Client: Which surface of the target does this antibody Fv cover?

Consultant: The target is peptidyl-tRNA hydrolase from Parachela. The Fv covers its N-terminal segment and the face of a nearby helix bearing both acidic and basic side chains. All structures and outcomes here are computed predictions, with no experimental check.

Client: These are the sequences, with each chain numbered sequentially, HC for heavy and LC for light.

Target: MSAAQRGLYPTSDFVPKAECLRELTGMGFDQETCIQALFYTGNNNTDAAVSWVFDNQGMSPQVGGMLRAGNPAGDWGGIVADGECKMVIVVNSALKMSPGKIAAQSAHAAIGAYRMIWESDGSAGNEQKSWLRKWEMDGETTIVLSGDDAPHLESLEQRAKDRGLVVLIVSDAGRTEVASGAKTALCIFGEKDKVDSITRSLQVFR

Starting design: VH: QVQLLESGAELARPGASVKLSCKASGYTFTSYDMQWVRQRPGQGLEWIGAINPKYGTTRYSQKFKGKATLTADTSSSTASMQLSSLASEDSAVYYCARLTDPRHYWGQGTSVTVSS VL: DIQMTQSPSSLSASLGGKVTITCKANQDIGNELAWYQHKPGKGPRLLIYYAKFLKSGISSRFSGSGSGRDYSFSISNLEPEDAATYYCLQLEDFPLTFGGGTKLEIK

Predicted structure:
Amino acid sequence: MSAAQRGLYPTSDFVPKAECLRELTGMGFDQETCIQALFYTGNNNTDAAVSWVFDNQGMSPQVGGMLRAGNPAGDWGGIVADGECKMVIVVNSALKMSPGKIAAQSAHAAIGAYRMIWESDGSAGNEQKSWLRKWEMDGETTIVLSGDDAPHLESLEQRAKDRGLVVLIVSDAGRTEVASGAKTALCIFGEKDKVDSITRSLQVFR
Amino acid sequence: QVQLLESGAELARPGASVKLSCKASGYTFTSYDMQWVRQRPGQGLEWIGAINPKYGTTRYSQKFKGKATLTADTSSSTASMQLSSLASEDSAVYYCARLTDPRHYWGQGTSVTVSS
Amino acid sequence: DIQMTQSPSSLSASLGGKVTITCKANQDIGNELAWYQHKPGKGPRLLIYYAKFLKSGISSRFSGSGSGRDYSFSISNLEPEDAATYYCLQLEDFPLTFGGGTKLEIK
């Protein structure tokens, strides 16, 4: 795991402020997420911590809490992963895509990754399906982040592959004569701690 | 444009302390660790340590524990390194750096000379 | 701690030629490796990140490869401006560690 990319994390002696932690967990966020949020936002302001979670998790606590509160339809007879899972979509900012194009390319990335998991076979495919089931049950946490350009997206793709994550890079068939197969968006999916180790330093797309 | 602007050259006597600064601009200072690296005359690059500017969390190379102290001032976007109990072997060029892919940034280097 | 062994320590080559520099880690570093060019009086210049990806604006004459513990860096079609000291840096774990450096001279 890249020390320089993921930065300096909370040490084991970080003590979250109990009032803030209780308030955040009461909103439906899991305890580990709340501890990270309090660490990165100064351990004294629940509103700042909630804002951090939205910037890094892509979900409201109301929706997540309802889904985690035992929707039986989300557990359809497969093995479910033990730990949290996360989807990140990295957008190629150099292409200066319109908001509508970004939305479409992000959807292609998410759907493509989802389909790839369901079409996969063997023990690796079974593990990926277990991640997908956990992610669905927990409210489908998704964050859209900014990547610099195509080489940057490709480096993130390779880093994700090296860590055994699900990864799909979207190429636009593009009708420009000078650029074919432009790399527009990248989906990275899997266990939250591994996804975070790759994407923590990226800025939220704006 | 991202820029790391280091403080000027230092001349110090043995046993003294100096404080080197690195002013960051062109990016959100609190979102990235700041690394410190040195190069002694005729030697390679050595990592000294890193600081998370938002929370002040630090990590040091074992060689520099007790020698270097890293701090960050978020209001001025400035990382600092204090070198204590200076000796002739502390004479070197000192760099600050942001080493997050896909673009790494380095200061121009600060020369520290300890006259024996 | 991760130790990086860089070879050779110095190298002399002709214009238009090709050189290769290696770095070996004492443990698997998962491609978390950068290659730098360093000239006197300047800060190090990033050439390659994550073992093989060319930094934006850097000539494709520079390339990187390798995996696990064993990494290579090459310069093709050598130019006079390539005279410098080159370093690998592992970024996998603290403490971050550099290779010993390779001084390249152009004849």
């Amino acid at each position: 795991m890249s020390a320089a990319q993921r930065g300096l994390y909370p040490t084991s002696d970080f003590v979250p402020k109990a009032e803030c932690l209780r308030e955040l967990t009461g909103m439906g966020f899991d305890q580990e997420t709340c501890i990270q949020a309090l660490f990165y936002t100064g351990n004294n302001n629940t509103d700042a911590a909630v804002s951090w979670v939205f910037d890094n998790q892509g979900m409201s606590p109301q929706v997540g809490g309802m889904l985690r509160a035992g929707n039986p339809a989300g557990d359809w007879g497969g093995i479910v992963a033990d730990g949290e899972c996360k989807m990140v979509i990295v957008v190629n900012s150099a292409l200066k895509m319109s908001p509508g194009k970004i939305a479409a390319q992000s959807a292609h990335a998410a759907i493509g990754a989802y389909r790839m998991i369901w079409e996969s076979d063997g023990s690796a495919g079974n593990e990926q399906k277990s991640w997908l089931r956990k992610w669905e049950m927990d409210g489908e946490t998704t964050i859209v982040l900014s990547g610099d350009d195509a080489p940057h997206l490709e480096s993130l793709e390779q880093r994700a592959k090296d860590r055994g994550l699900v990864v799909l890079i979207v190429s636009d068939a593009g009708r420009t004569e000078v650029a074919s197969g432009a790399k527009t968006a990248l989906c990275i999916f899997g266990e939250k701690d591994k996804v975070d180790s790759i994407t923590r330093s990226l800025q939220v797309f704006r | 444009q991202v820029q790391l602007l280091e403080s000027g050259a230092e001349l110090a006597r043995p046993g003294a302390s100096v404080k080197l600064s690195c002013k960051a601009s062109g990016y959100t200072f609190t979102s990235y660790d700041m690394q410190w690296v040195r190069q002694r005359p005729g030697q390679g690059l050595e990592w000294i340590g890193a600081i998370n500017p938002k929370y002040g969390t630090t990590r040091y190379s074992q060689k520099f524990k007790g020698k270097a102290t890293l701090t960050a001032d978020t209001s001025s976007s400035t990382a600092s390194m204090q070198l204590s109990s200076l000796a002739s072997e502390d004479s070197a060029v000192y760099y600050c750096a942001r080493l997050t892919d896909p673009r790494h940034y380095w200061g121009q280097g600060t020369s520290v000379t300890v006259s024996s | 701690d991760i130790q990086m062994t860089q070879s050779p320590s110095s190298l002399s080559a002709s214009l238009g030629g090709k050189v290769t520099i290696t770095c070996k880690a004492n443990q698997d570093i998962g491609n978390e490796l950068a290659w730098y060019q360093h000239k006197p009086g300047k800060g190090p210049r990033l050439l390659i990140y994550y073992a093989k990806f060319l930094k934006s604006g850097i000539s494709s004459r520079f390339s990187g490869s390798g995996s696990g513990r064993d990494y290579s860096f090459s310069i093709s079609n050598l130019e006079p401006e390539d005279a410098a000291t080159y370093y690998c840096l592992q970024l996998e774990d603290f403490p971050l560690t550099f290779g010993g450096g390779t001084k390249l001279e152009i004849k």

Each round is compared with the best design so far, the reference. What do HC D33F, Y55V and T58Y do?

Consultant: They bring a large predicted loss. In the reference, HC Asp33 in CDR-H1 lies against target Gly7 and Leu8 and hydrogen-bonds to the Leu8 backbone, which phenylalanine's side chain cannot do. In CDR-H2, Tyr55 rests on target Tyr40 and Thr58 grazes Leu8. The variant has no reliable pose, so the blame cannot be divided.

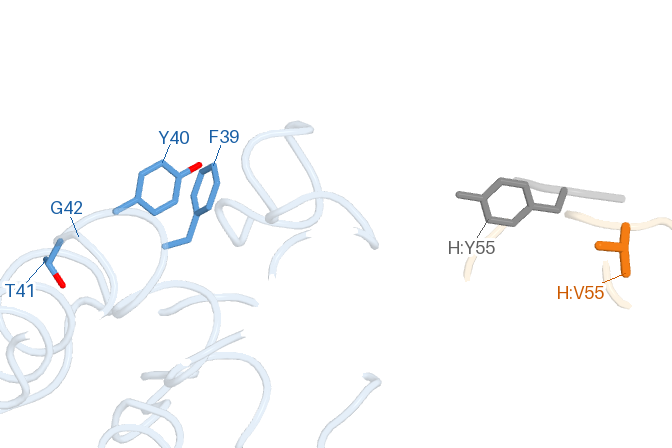
HC Y55V near target Phe39 and Tyr40, with the old side chain gray, the new one orange and target residues blue. These views use one predicted model apiece and draw its polar contacts as dashes; only those that persist from model to model count as bonds in the text.

Client: What about HC T57M with LC E32T?

Consultant: Predicted affinity falls sharply. HC Thr57 in CDR-H2 sits against target Leu8, while LC Glu32 in CDR-L1 hydrogen-bonds to target Ser2 and forms salt bridges with Arg159 and Arg163. The new complex is uncertain, but losing an acid beside two arginines is a plausible cause.

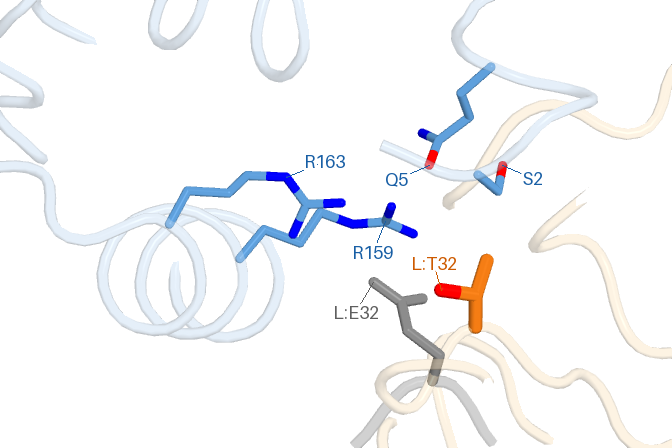
LC E32T with target Ser2, Arg159 and Arg163.

Client: And HC T100E and R103K with LC L91M?

Consultant: Predicted affinity holds about level. In CDR-H3, Thr100 only brushes the target and glutamate finds no lasting partner, while lysine reduces Arg103's salt bridge with target Asp148 to a faint touch. LC Met91 in CDR-L3 gives up leucine's contacts with target Ser2, Ala3 and Ala4, and HC Asp33 loses its hold too. The contacts do not explain why this costs so little.

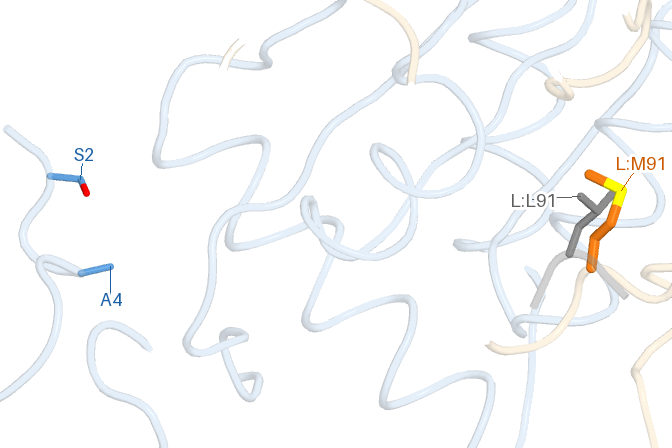
LC L91M beside target Ser2 and Ala4.

Client: Suppose HC R103K is paired with HC Y32N.

Consultant: Again, there is no clear predicted change. HC Tyr32 in CDR-H1 skims target Ser201 and Gln203, and asparagine skims only Ser201. HC Tyr55 moves from target Tyr40 to Tyr9 and Pro10. The salt bridge to target Asp148 fades again, suggesting it is dispensable.

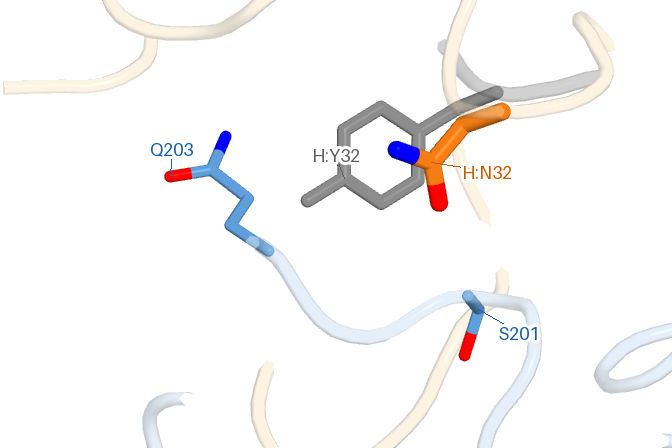
HC Y32N near target Ser201 and Gln203.

Client: How do HC T100N and LC N31D fare?

Consultant: That variant is a poorer predicted binder. HC Thr100 lightly touches target Ala4, Gln5 and Ser201, and LC Asn31 in CDR-L1 lies at the edge of target Asp162. An aspartate there might repel Asp162, though no dependable pose supports the idea.

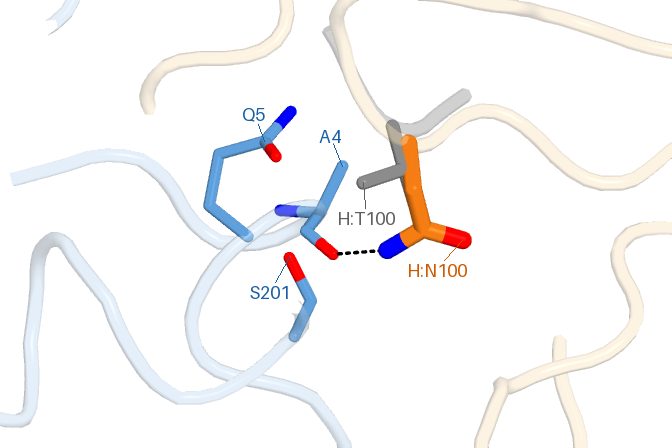
HC T100N with target Ala4, Gln5 and Ser201.

Client: What happens with HC T100Q and D101N?

Consultant: Predicted affinity decreases steeply. HC Asp101 in CDR-H3 holds target Gln5 through backbone and side-chain hydrogen bonds and pairs with Arg159. Asparagine keeps the shape but not the charge, which may be the trouble. The variant cannot be placed with confidence, however, and Gln100 could contribute.

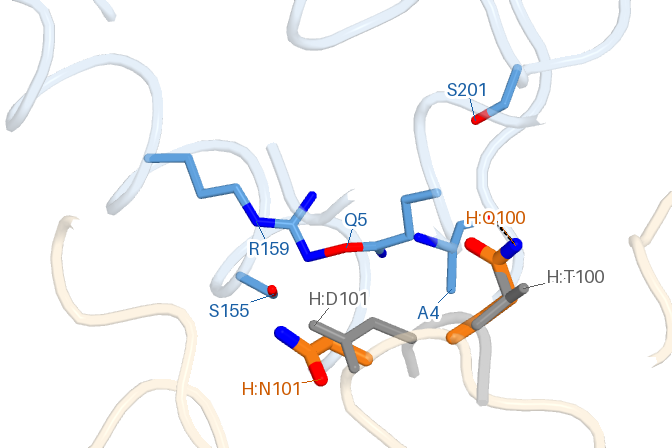
HC D101N and T100Q around target Gln5, Arg159 and Ser201.

Client: And HC T57N with LC E32S?

Consultant: The predicted loss is large. Asparagine is a more polar neighbour for target Leu8, and serine cannot replace the glutamate's salt bridges to target Arg159 and Arg163. Either could matter, and the model settles on no clear pose.

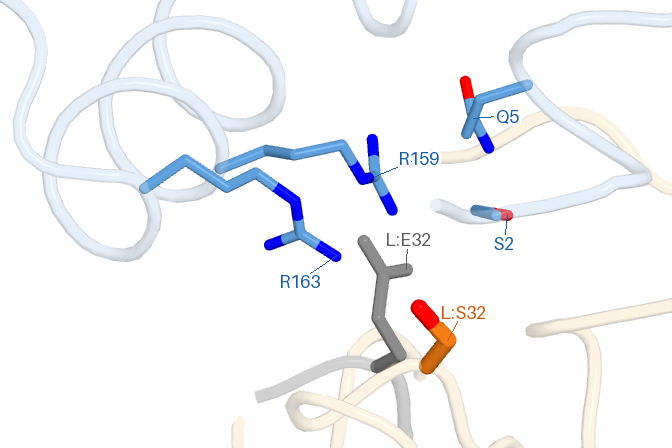
LC E32S facing target Ser2, Arg159 and Arg163.

Client: What about LC E32Q and Y50P?

Consultant: They make a far poorer predicted binder, with an unresolved pose. Glutamine keeps the length of LC Glu32 without its charge. LC Tyr50 in CDR-L2 lies on target Gln158 and Arg159 and hydrogen-bonds to Asp162 and Arg163, and proline offers neither its aromatic ring nor its hydroxyl. Both mutations probably weaken the hold on this helix.

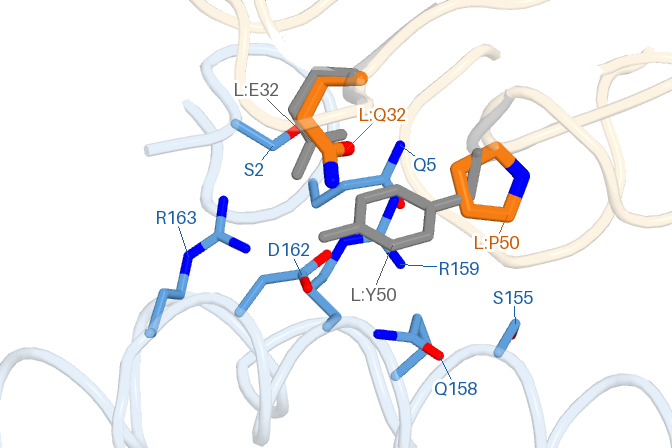
LC E32Q and Y50P, laid onto the earlier design's pose, near target Gln158, Arg159, Asp162 and Arg163.

Client: How about HC D33N and D101E?

Consultant: Predicted affinity falls. HC Asn33 lets go of target Gly7 and Leu8, and Glu101 keeps the salt bridge to Arg159 but loses Gln5. The binder shifts, and LC Glu32 and Leu91 lose their hydrogen bonds to target Ser2. Charge alone seems insufficient at HC 101, where aspartate's shorter reach may suit both partners.

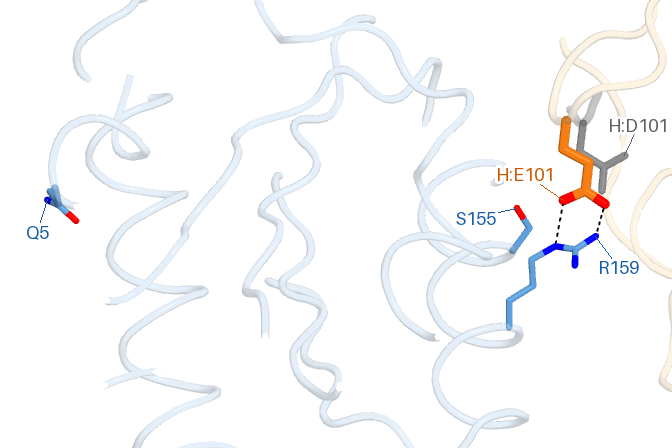
HC D101E with target Gln5 and Arg159.

Client: What do HC T57I and R103K do with LC E32D?

Consultant: They give a predicted gain, and this variant becomes the reference. HC Ile57 adds a nonpolar contact with target Phe39 to the one with Leu8, while Lys103 only grazes Asp148. LC Asp32 keeps target Ser2 and Arg159 but releases Arg163, which now pairs with LC Glu92 in CDR-L3. LC Leu91 gains a backbone hydrogen bond to target Ala4. Better packing and redistributed salt bridges may both help, but no mutation is isolated.

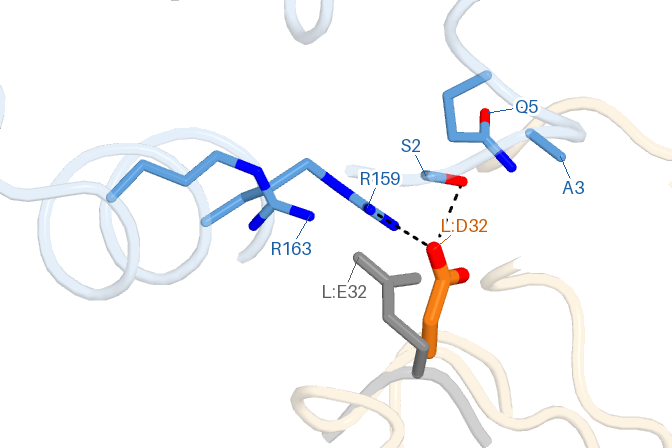
LC E32D among target Ser2, Arg159 and Arg163.

Client: And LC G30L alone?

Consultant: Predicted affinity rises, so it is carried forward. LC Gly30 in CDR-L1 scarcely meets target Asp162, whereas leucine lies against Arg163, probably using the nonpolar stretch of that side chain. This apparently outweighs the packing lost between HC Ile57 and target Phe39, and between LC Asp32 and target Ser2.

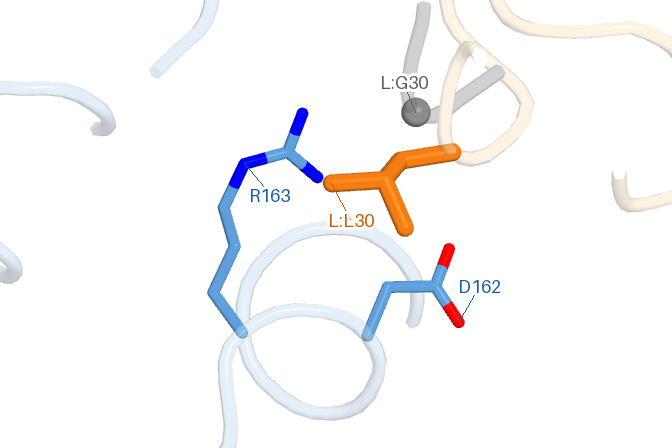
LC G30L beside target Asp162 and Arg163.

Client: What comes of HC Y55L with LC E92F?

Consultant: The result is a predicted loss. HC Leu55 has no stable contact where tyrosine met target Tyr40. LC Phe92 preserves the packing on target Met1 and the backbone bond to Ala3, but cannot pair with Arg163. That arginine also loses LC Leu30 and Tyr50, and HC Ile57 leaves target Leu8, so both patches appear to loosen.

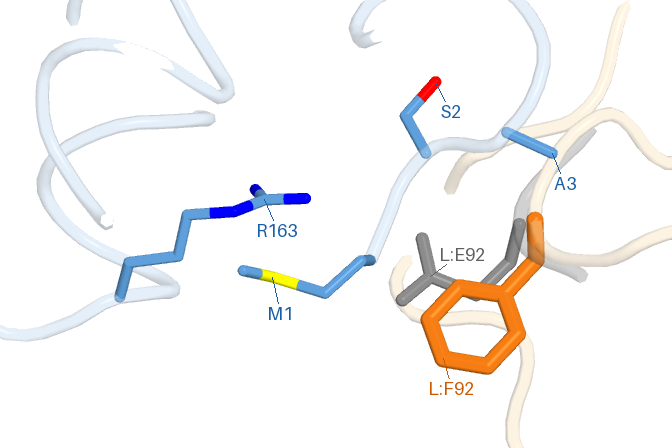
LC E92F with target Met1, Ala3 and Arg163.

Client: Then HC Y32H and LC N31S?

Consultant: This is a better predicted binder and the new reference. By this stage HC Tyr32 hydrogen-bonds to target Gln203 and the Ser201 backbone, and LC Asn31 to target Asp162. Histidine keeps only the packing on Ser201, and serine hardly reaches Asp162. The benefit may be indirect, since HC Tyr55 gains packing on target Val15 and HC Thr58 gains hydrogen bonds to target Gln31.

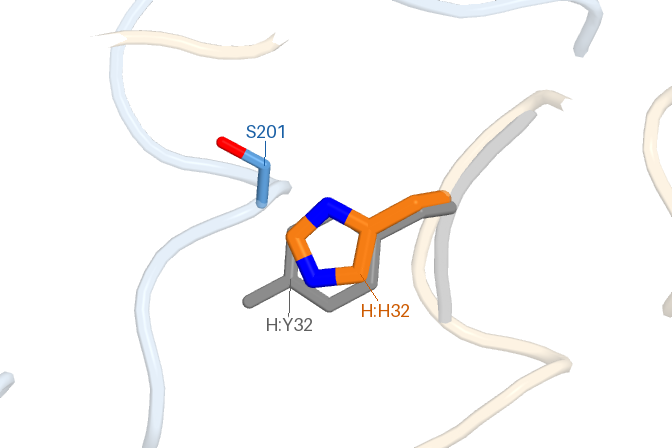
HC Y32H near target Ser201, with the old binder laid onto the new pose.

Client: What about HC T58S and P102T?

Consultant: Predicted affinity falls a long way, leaving no trustworthy pose. Serine could in principle keep the bonds from HC Thr58 to target Gln31. HC Pro102 rests on target Asp148 and His152, and its ring probably also stiffens CDR-H3, making its replacement the likelier cause.

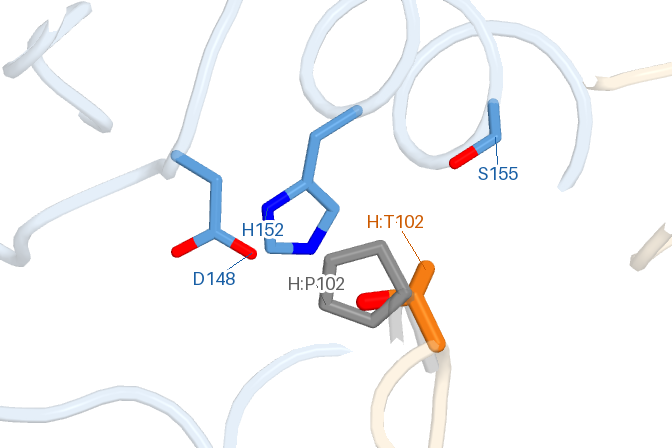
HC P102T against target Asp148 and His152.

Client: And HC P102T with HC D101E?

Consultant: That is another large predicted loss, with the placement again unclear. It lengthens the acid serving target Gln5 and Arg159 while removing the proline beside His152. Each mutation has now appeared in two losing combinations, which suggests this stretch needs a precise shape.

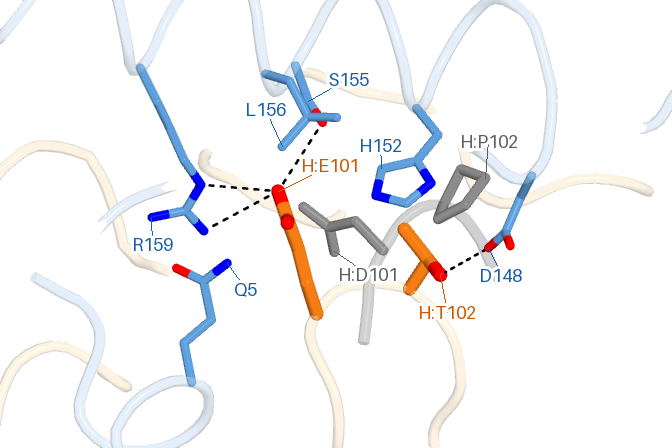
HC D101E and P102T near target Gln5, Asp148, His152 and Arg159.

Client: How do HC K54E and T100V fare?

Consultant: Predicted affinity increases, and both are kept. HC 54 in CDR-H2 only brushes target Ala18 with either charge. HC Thr100 now packs on target Ser201, whereas the similarly shaped, nonpolar valine just skims Ala4, Gln5 and Ser201. HC Leu99 also loses a backbone bond to target Gln5. These contacts do not account for the gain.

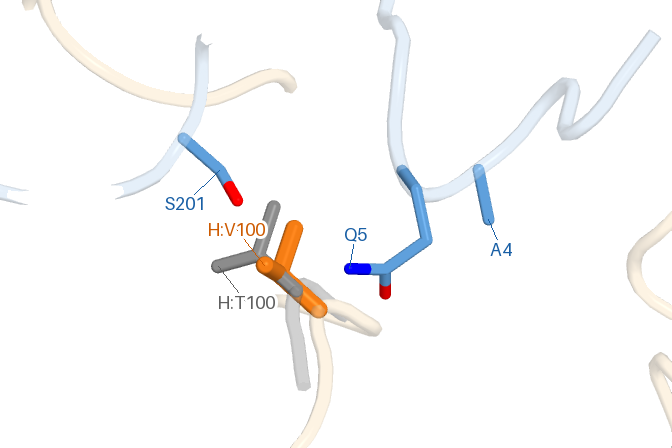
HC T100V near target Ala4, Gln5 and Ser201.

Client: Which design is best overall?

Consultant: That one, a far better predicted binder than the start, with a confidently modelled interface. It carries HC Y32H, K54E, T57I, T100V and R103K, and LC G30L, N31S and E32D.

Final design: VH: QVQLLESGAELARPGASVKLSCKASGYTFTSHDMQWVRQRPGQGLEWIGAINPEYGITRYSQKFKGKATLTADTSSSTASMQLSSLASEDSAVYYCARLVDPKHYWGQGTSVTVSS VL: DIQMTQSPSSLSASLGGKVTITCKANQDILSDLAWYQHKPGKGPRLLIYYAKFLKSGISSRFSGSGSGRDYSFSISNLEPEDAATYYCLQLEDFPLTFGGGTKLEIK

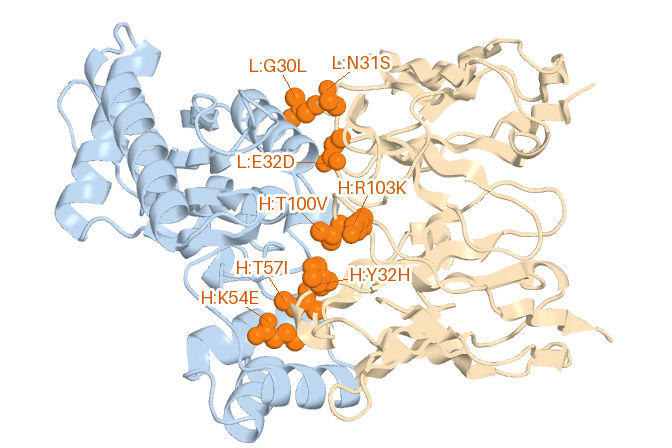
The whole final complex, with the target pale blue, the binder pale orange and side chains that differ from the start as orange spheres.

Client: So what does this target want from a binder?

Consultant: At the target's helix, the predictions favor short acids at HC 101 and LC 32 for Arg159, and glutamate at LC 92 and leucine at LC 30 for Arg163. LC Tyr49, Tyr50 and Phe53 cover the helix with aromatic rings, and HC Pro102 fits against target Asp148 and His152.

Along the N-terminal segment, they favor backbone hydrogen bonds from LC Leu91 and Glu92, polar HC Asp33 and Asn52 for the backbone of target Leu8, and nonpolar packing on that leucine from HC Ile57 and LC Phe94. HC Tyr55 covers target Tyr9, Pro10 and Val15, and HC Thr58 bonds to target Gln31. HC 32 and 103 appear more tolerant.

They disfavor neutralizing LC 32, LC 92 or HC 101, lengthening HC Asp101, and replacing HC Asp33, Tyr55, Pro102 or LC Tyr50. Those warnings all come from combined mutations, so each is an inference.